Nanobody swaps against a Vibrio integrase

A tyrosine sits on a helix of the target, a site-specific integrase from Vibrio, in a patch that mixes polar and greasy side chains. The sequence used may represent just one domain. All structures and binding effects here are computed predictions, with no experimental measurements behind them.

Target: MTLLRQQLIDEMAVRRFSPKTHASYLRWVKELSTTYDLSPDLLTDQQISVYLRTLTTERSLSSSTCAQALNAILFFYRAVLNREF

Starting nanobody: QVQLQESGGGLVQAGGSLRLSCAASGRTDSISAMGWFRQAPGKEREFVATINSVGTKTYYTDSVKGRFTISRDNAKNTVYLQMNSLKPDDTAVYYCAAGVLPRRLYRSPEDYDYWGQGTQVTVSS

The predicted pose of the binder on its target:
């Protein structure tokens, strides 16, 4: 997690993301990892999909909050892990 | 949907061993944890053991620690419960369960989303 966290920070810095976006993306990726108690590189596409669905179905989060989670997680997998889901 | 099929139950003498298998099919890549539960006549279904999706973390109820081992073969989508040093108190129907929704511990029946039909284990004294 420490190496992947630093890689996420570096990719956001290169793109000049705002401090608010920086904090939000770090928080969402950490939450994904702690939800499954696994490093995010070990999660399957279906586990990521289930997590995203539970934000609505179990936690009743707003559409804007769920969009923030999706954007953070998509960015992480694409930019850090070179992975689509 | 996930389907689970247990096998390997039977009659064994106290001190003996059995290995239970649970074959998963369907959307098995959504599974976050697999577990074993057991239910003796007149009792509530009780937690026995759980293993995470990658097989790196396991947990056992106290009464089976050191005697039972949960393991998995991800290539076969199959989870095993090796039961050694069996006691009459281990007599029960053993259920395999699969957790898809994220949970903290996967130690209670409500943490699991799919269930097998169970396999009888009978330990004679």
């Amino acid at each position: 997690m420490t190496l992947l966290r630093q890689q996420l920070i570096d990719e956001m810095a290169v793109r000049r993301f705002s401090p608010k976006t920086h904090a939000s993306y770090l928080r969402w990726v950490k939450e994904l990892s702690t939800t499954y108690d696994l490093s995010p590189d070990l999660l399957t596409d279906q586990q990521i999909s289930v997590y995203l669905r539970t934000l609505t179905t179990e936690r009743s989060l707003s559409s804007s909050t769920c969009a923030q989670a999706l954007n953070a997680i998509l960015f992480f997998y694409r930019a850090v892990l070179n992975r689509e889901f | 949907q996930v389907q689970l099929q247990e096998s390997g139950g039977g009659l064994v003498q106290a001190g003996g061993s059995l290995r239970l298998s649970c074959a998963a099919s369907g959307r098995t890549d959504s599974i976050s944890a697999m577990g074993w539960f057991r239910q003796a006549p007149g009792k509530e279904r009780e937690f026995v053991a759980t293993i995470n999706s990658v097989g790196t973390k396991t947990y056992y109820t106290d009464s089976v620690k050191g005697r039972f081992t949960i393991s998995r073969d991800n290539a076969k989508n199959t989870v095993y419960l090796q039961m050694n040093s069996l006691k009459p108190d281990d007599t029960a129907v053993y259920y395999c369960a699969a957790g898809v929704l994220p949970r903290r511990l996967y130690r209670s029946p409500e943490d699991y989303d799919y269930w097998g039909q169970g396999t009888q284990v009978t330990v004679s004294s």

Numbering runs sequentially along each chain, not by an antibody scheme. Every swap is made in the nanobody, in or around its binding loops (CDR1 to CDR3), and is judged against the current lead, initially the starting design.

Step 1. Q: What follows from serine in place of Arg27, leucine in place of Asp29 and alanine in place of Val100? In CDR1, Arg27 grazes target Gln46, while Asp29 packs against it and hydrogen-bonds through the backbone to target Thr44. CDR3's Val100 rests on target Val50. A: The set is predicted to diminish binding. Leu29 keeps the old contacts, but Ser27 has no steady partner and Ala100 hardly reaches Val50. Thinner hydrophobic packing may contribute.

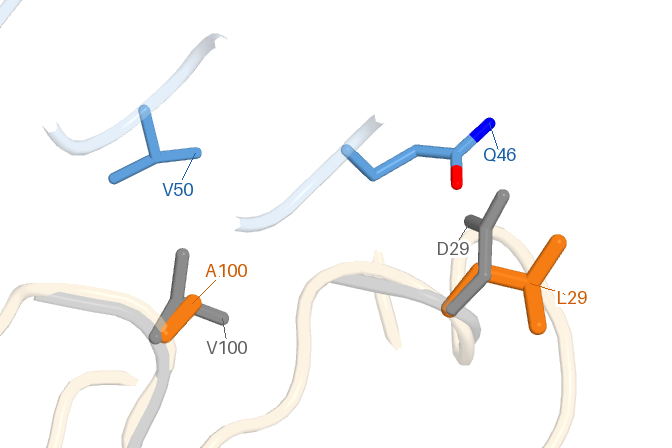
Leucine in place of Asp29 and alanine in place of Val100, with target Gln46 and Val50; close-ups show old side chains gray, new ones orange and target residues blue. Throughout, dashed lines are the polar contacts of just the one model drawn; only those that persist from model to model count as bonds in the text.

Step 2. Q: What about isoleucine in place of Val100, which lies against target Val50? A: Predicted binding is essentially unchanged, and the lead stays. Though larger, Ile100 only brushes Val50, and the hydrogen bond to target Gln47 passes from nanobody Ser32 to Ser53.

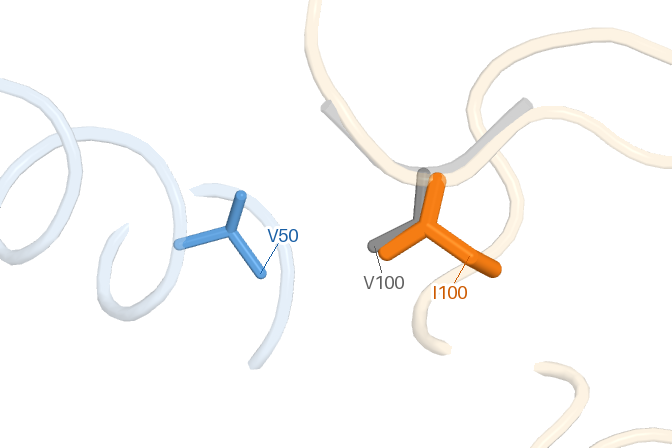
Isoleucine in place of Val100, with target Val50.

Step 3. Q: How do isoleucine in place of Ser30, aspartate in place of Ser53 and aspartate in place of Leu105 fare? Ser30 skims target Gln46, Gln47 and Val50; CDR2's Ser53 skims target Leu38 and Gln47; Leu105 has no lasting contact. A: They are predicted to diminish binding sharply. No reliable pose emerges, so the cause is uncertain.

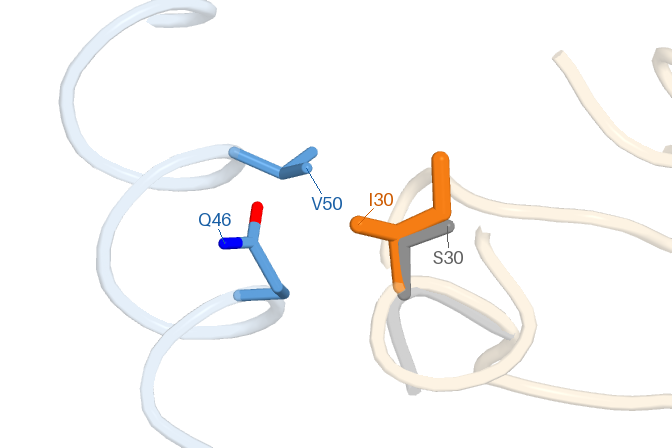
Isoleucine in place of Ser30, overlaid on the lead's pose, with target Gln46 and Val50.

Step 4. Q: What comes of histidine in place of Arg27, glutamate in place of Asp29 and isoleucine in place of Ser30? All border target Gln46, and Asp29 also bonds to target Thr44. A: This combination, too, is predicted to diminish binding greatly, with no dependable placement. Ile30 is shared with step 3, making it a suspect.

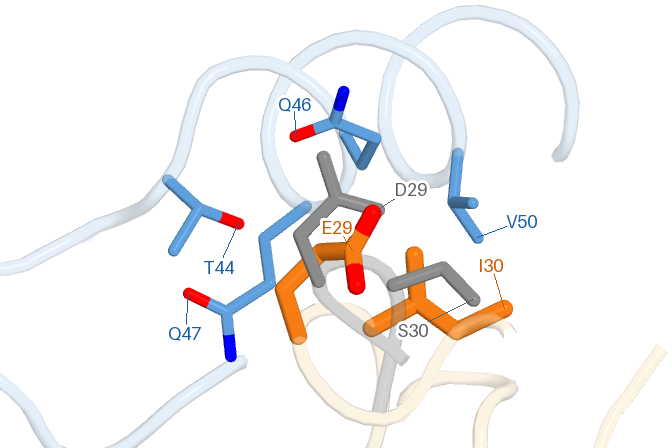
Glutamate in place of Asp29 and isoleucine in place of Ser30, with target Thr44, Gln46, Gln47 and Val50.

Step 5. Q: What does alanine in place of Ser30 do, where serine lightly meets target Gln46, Gln47 and Val50? A: Predicted binding holds about level, and the lead is retained. Ala30 still brushes both glutamines, suggesting that the serine hydroxyl contributes little.

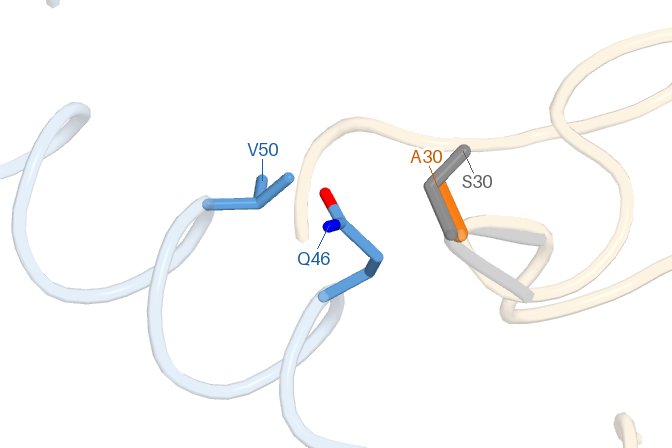
Alanine in place of Ser30, with target Gln46 and Val50.

Step 6. Q: And histidine in place of Ser30, beside those same target residues? A: This swap alone is predicted to diminish binding severely, leaving no trustworthy pose. Since alanine is tolerated, the ring probably needs more room than this spot offers.

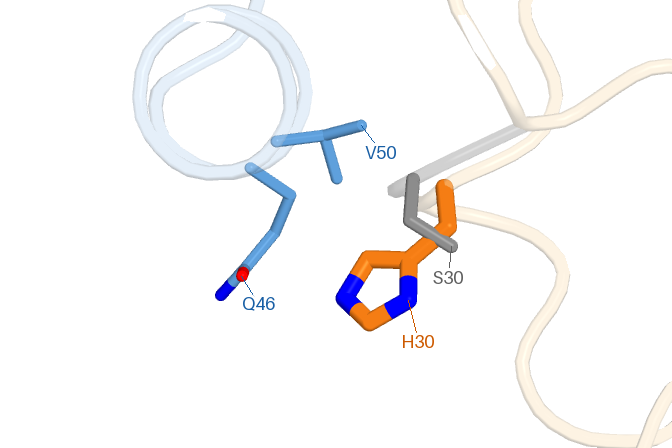
Histidine in place of Ser30, with target Gln46 and Val50.

Step 7. Q: What happens with leucine in place of Arg27, tryptophan in place of Ser53 and tyrosine in place of Leu101? Arg27 grazes target Gln46, Ser53 grazes target Leu38 and Gln47, and CDR3's Leu101 just reaches target Val50, Thr54 and Glu58. A: The trio is predicted to diminish binding drastically. The pose is uncertain; tryptophan might crowd the serine's space, but no swap is isolated.

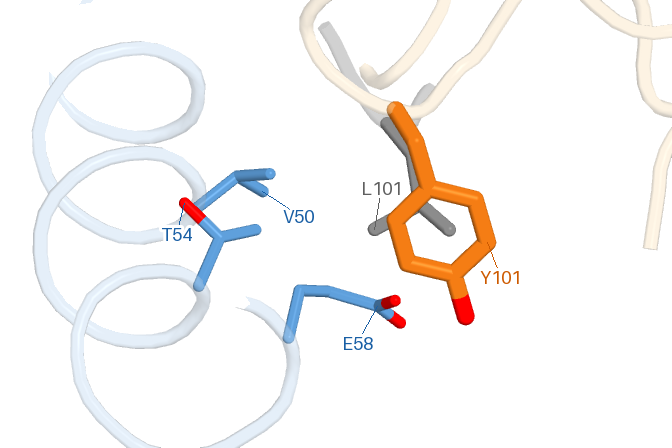
Tyrosine in place of Leu101, with target Val50, Thr54 and Glu58.

Step 8. Q: How does the design respond to threonine in place of Asp29, phenylalanine in place of Val100 and serine in place of Pro102? Asp29 holds target Thr44 and Gln46, Val100 meets target Val50, and Pro102 nestles against target Thr35, Tyr36 and Thr54. A: These swaps are predicted to diminish binding steeply, and no convincing complex forms. Losing proline's rigid ring could loosen CDR3, or phenylalanine could be too bulky.

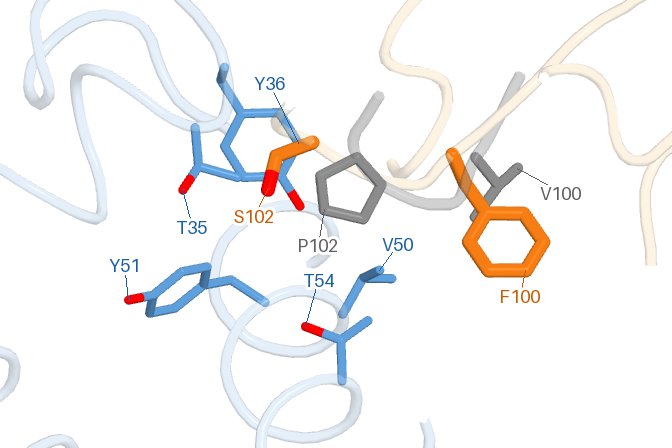
Serine in place of Pro102 and phenylalanine in place of Val100, overlaid on the lead's pose, with target Thr35, Tyr36, Val50 and Thr54.

Step 9. Q: What is the effect of aspartate in place of Ser108, a CDR3 residue without a steady target partner? A: Predicted binding barely moves, and the swap is not kept. Asp108 also finds no partner, so its charge probably lies too far away to matter.

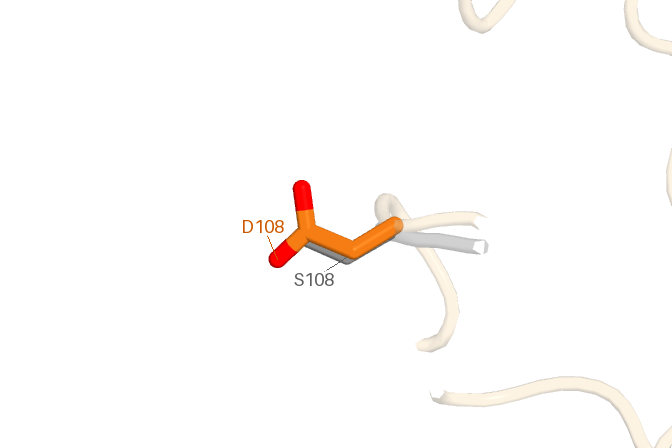
Aspartate in place of Ser108, with no target residue near enough to draw.

Step 10. Q: What results from glutamate in place of Ser53, aspartate in place of Pro102 and asparagine in place of Arg103? Ser53 borders target Leu38 and Gln47, Pro102 presses on target Thr35, Tyr36 and Thr54, and Arg103 brushes target Thr35 and Glu58. A: Together they are predicted to diminish binding heavily, without a settled pose. Added negative charge may suit a site bearing Asp37 and Glu58 poorly, and the proline is again missing.

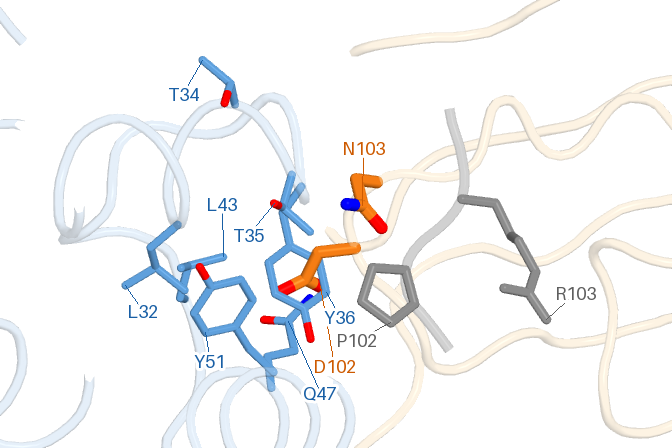
Aspartate in place of Pro102 and asparagine in place of Arg103, overlaid on the lead's pose, with target residues including Thr35 and Tyr36.

Step 11. Q: Where do leucine in place of Ser30, threonine in place of Val54 and valine in place of Leu101 take the design? Ser30 skims target Gln46, Gln47 and Val50, CDR2's Val54 packs against target Leu38, and Leu101 skims target Val50, Thr54 and Glu58. A: They are predicted to diminish binding by a wide margin. No credible pose remains; bulk at position 30 is again a possible cause.

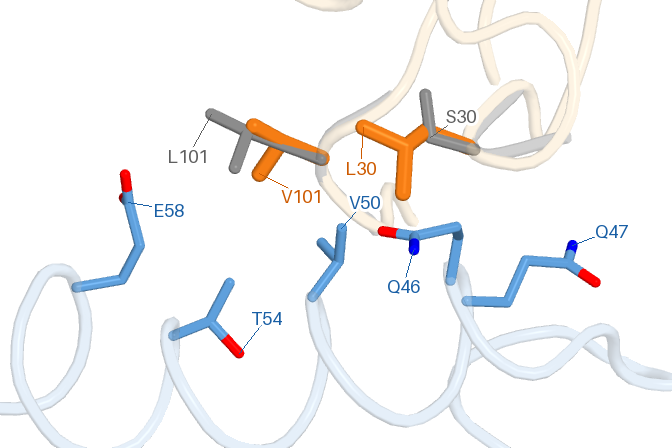
Valine in place of Leu101 and leucine in place of Ser30, overlaid on the lead's pose, with target Gln46, Gln47, Val50 and Thr54.

Step 12. Q: What about histidine in place of Ser32, which leans on target Tyr36 and hydrogen-bonds to target Gln47? A: By itself, it is predicted to diminish binding sharply. The nanobody cannot be placed reliably, perhaps because the ring does not fit between those neighbours.

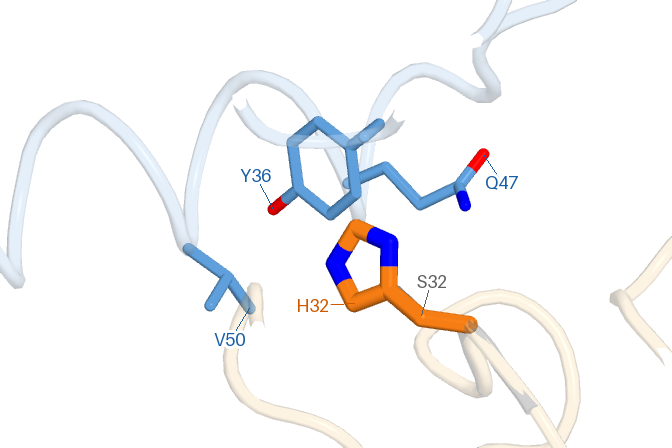
Histidine in place of Ser32, overlaid on the lead's pose, with target Tyr36, Gln47 and Val50.

Step 13. Q: How do glutamine in place of Asp29, alanine in place of Ser30 and tyrosine in place of Leu101 perform? Asp29 engages target Thr44 and Gln46, Ser30 sits loosely by target Gln46, Gln47 and Val50, and Leu101 by target Val50, Thr54 and Glu58. A: The combination is predicted to boost binding and becomes the current lead. Gln29 packs against Thr44 and Gln46 with backbone hydrogen bonds to both, and Ala30 adds one to Gln46. Tyr101 lies on Val50 and Thr54, where its broad ring plausibly covers more nonpolar surface. Credit cannot be divided, but tyrosine is evidently tolerated despite step 7.

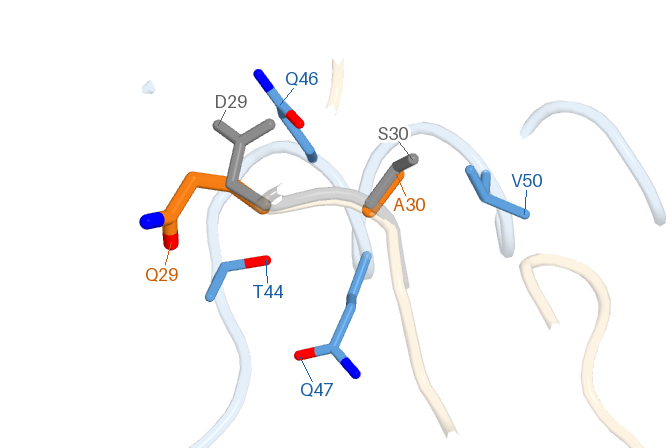
Glutamine in place of Asp29 and alanine in place of Ser30, with target Thr44, Gln46, Gln47 and Val50.

Step 14. Q: What follows from alanine in place of Gly99, a CDR3 residue with no stable target contact? A: It is predicted to boost binding and is carried forward. Ala99 makes no steady contact either, but nanobody Ile31 gains a backbone hydrogen bond to target Gln47, and nanobody Ser53 takes over Ser32's bond to that glutamine. Alanine restricts the backbone more than glycine, so it may act by steadying the loops.

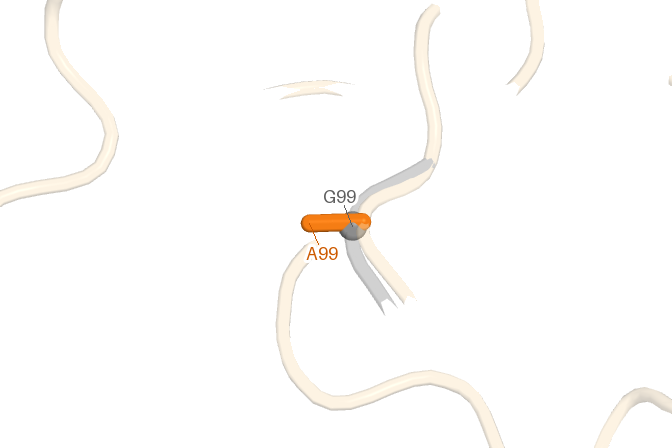
Alanine in place of Gly99, with no target residue within drawing range.

Step 15. Q: What comes of serine in place of Gln29, threonine in place of Ala30 and tyrosine in place of Ile31? This stretch makes backbone hydrogen bonds to target Thr44, Gln46 and Gln47, and packs against the first two. A: The swaps are predicted to diminish binding greatly, and the lead stands. With no dependable pose, one can only infer that larger side chains at 30 or 31 may displace that backbone.

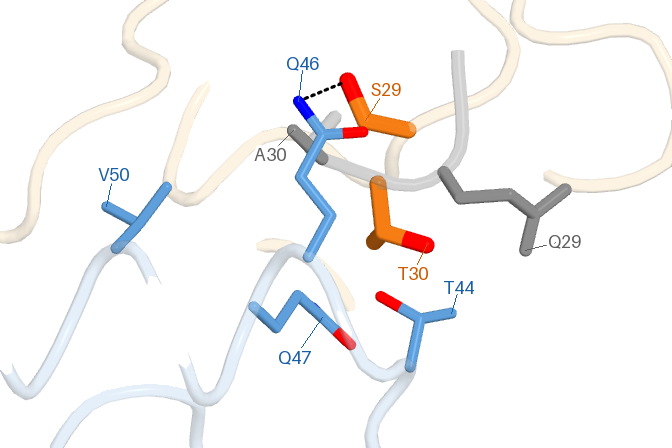
Serine in place of Gln29 and threonine in place of Ala30, with target Thr44, Gln46, Gln47 and Val50.

Step 16. Q: What happens with asparagine in place of Arg27, alanine in place of Ser32 and isoleucine in place of Val100? Arg27 now lies near the likewise positive target Arg53, Ser32 rests on target Tyr36, and Val100 on target Val50. A: The set is predicted to boost binding and takes the lead. Asn27 grazes target Gln46, Ala32 and Ile100 preserve the packing, and nanobody Lys57 packs against target Asp37, although Gln29 and Ala30 lose their backbone bonds to Gln46. Relieved charge repulsion may help, but removing Arg27 does not rescue steps 1, 4 or 7.

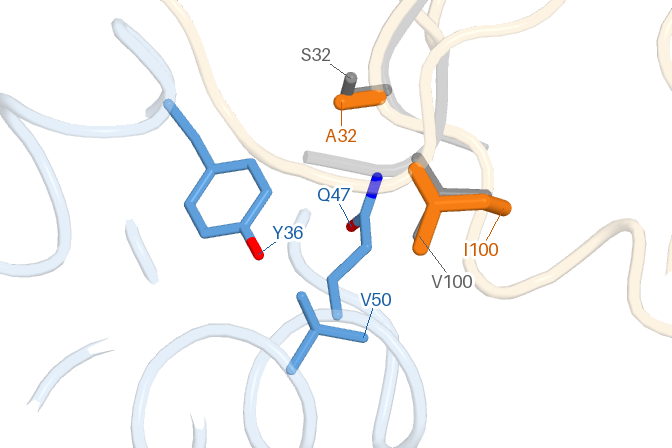
Alanine in place of Ser32 and isoleucine in place of Val100, with target Tyr36, Gln47 and Val50.

The best design overall combines steps 13, 14 and 16. It has a confidently modelled interface and is predicted to bind far better than the start.

Final nanobody: QVQLQESGGGLVQAGGSLRLSCAASGNTQAIAAMGWFRQAPGKEREFVATINSVGTKTYYTDSVKGRFTISRDNAKNTVYLQMNSLKPDDTAVYYCAAAIYPRRLYRSPEDYDYWGQGTQVTVSS

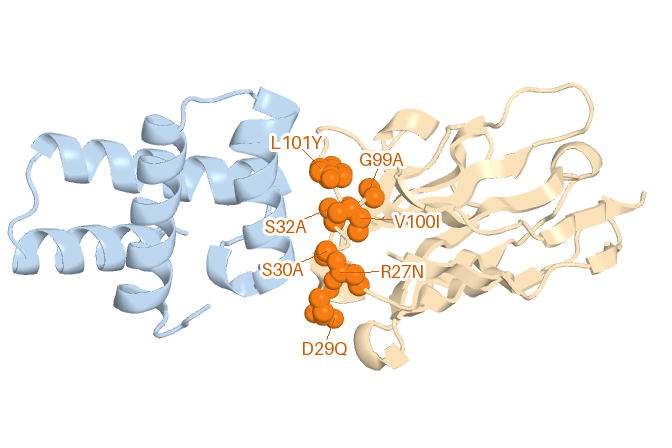
The final complex, with the target pale blue, the nanobody pale orange and side chains differing from the start as orange spheres.

For this target, the predictions favor a close-fitting CDR1: Gln29 against target Thr44 and Gln46, Ile31's backbone bonded to target Gln47, and small side chains at 30 and 32, beside target Gln46 and Tyr36. In CDR2, the favored design keeps small, polar Ser53 for target Gln47, greasy Val54 for target Leu38, and Lys57 for a salt bridge to target Asp37.

In CDR3, the predictions favor alanine at 99, valine or isoleucine at 100 over target Val50, and tyrosine at 101 across target Val50 and Thr54. Pro102 packs against target Thr35 and Tyr36, and Arg103 forms a salt bridge with target Glu58.

The clearest thing to avoid is bulk at nanobody positions 30 and 32. Replacing Pro102, putting acidic or large residues at 53, and leaving positive charge near target Arg53 also look unfavorable, though that evidence comes only from combined swaps.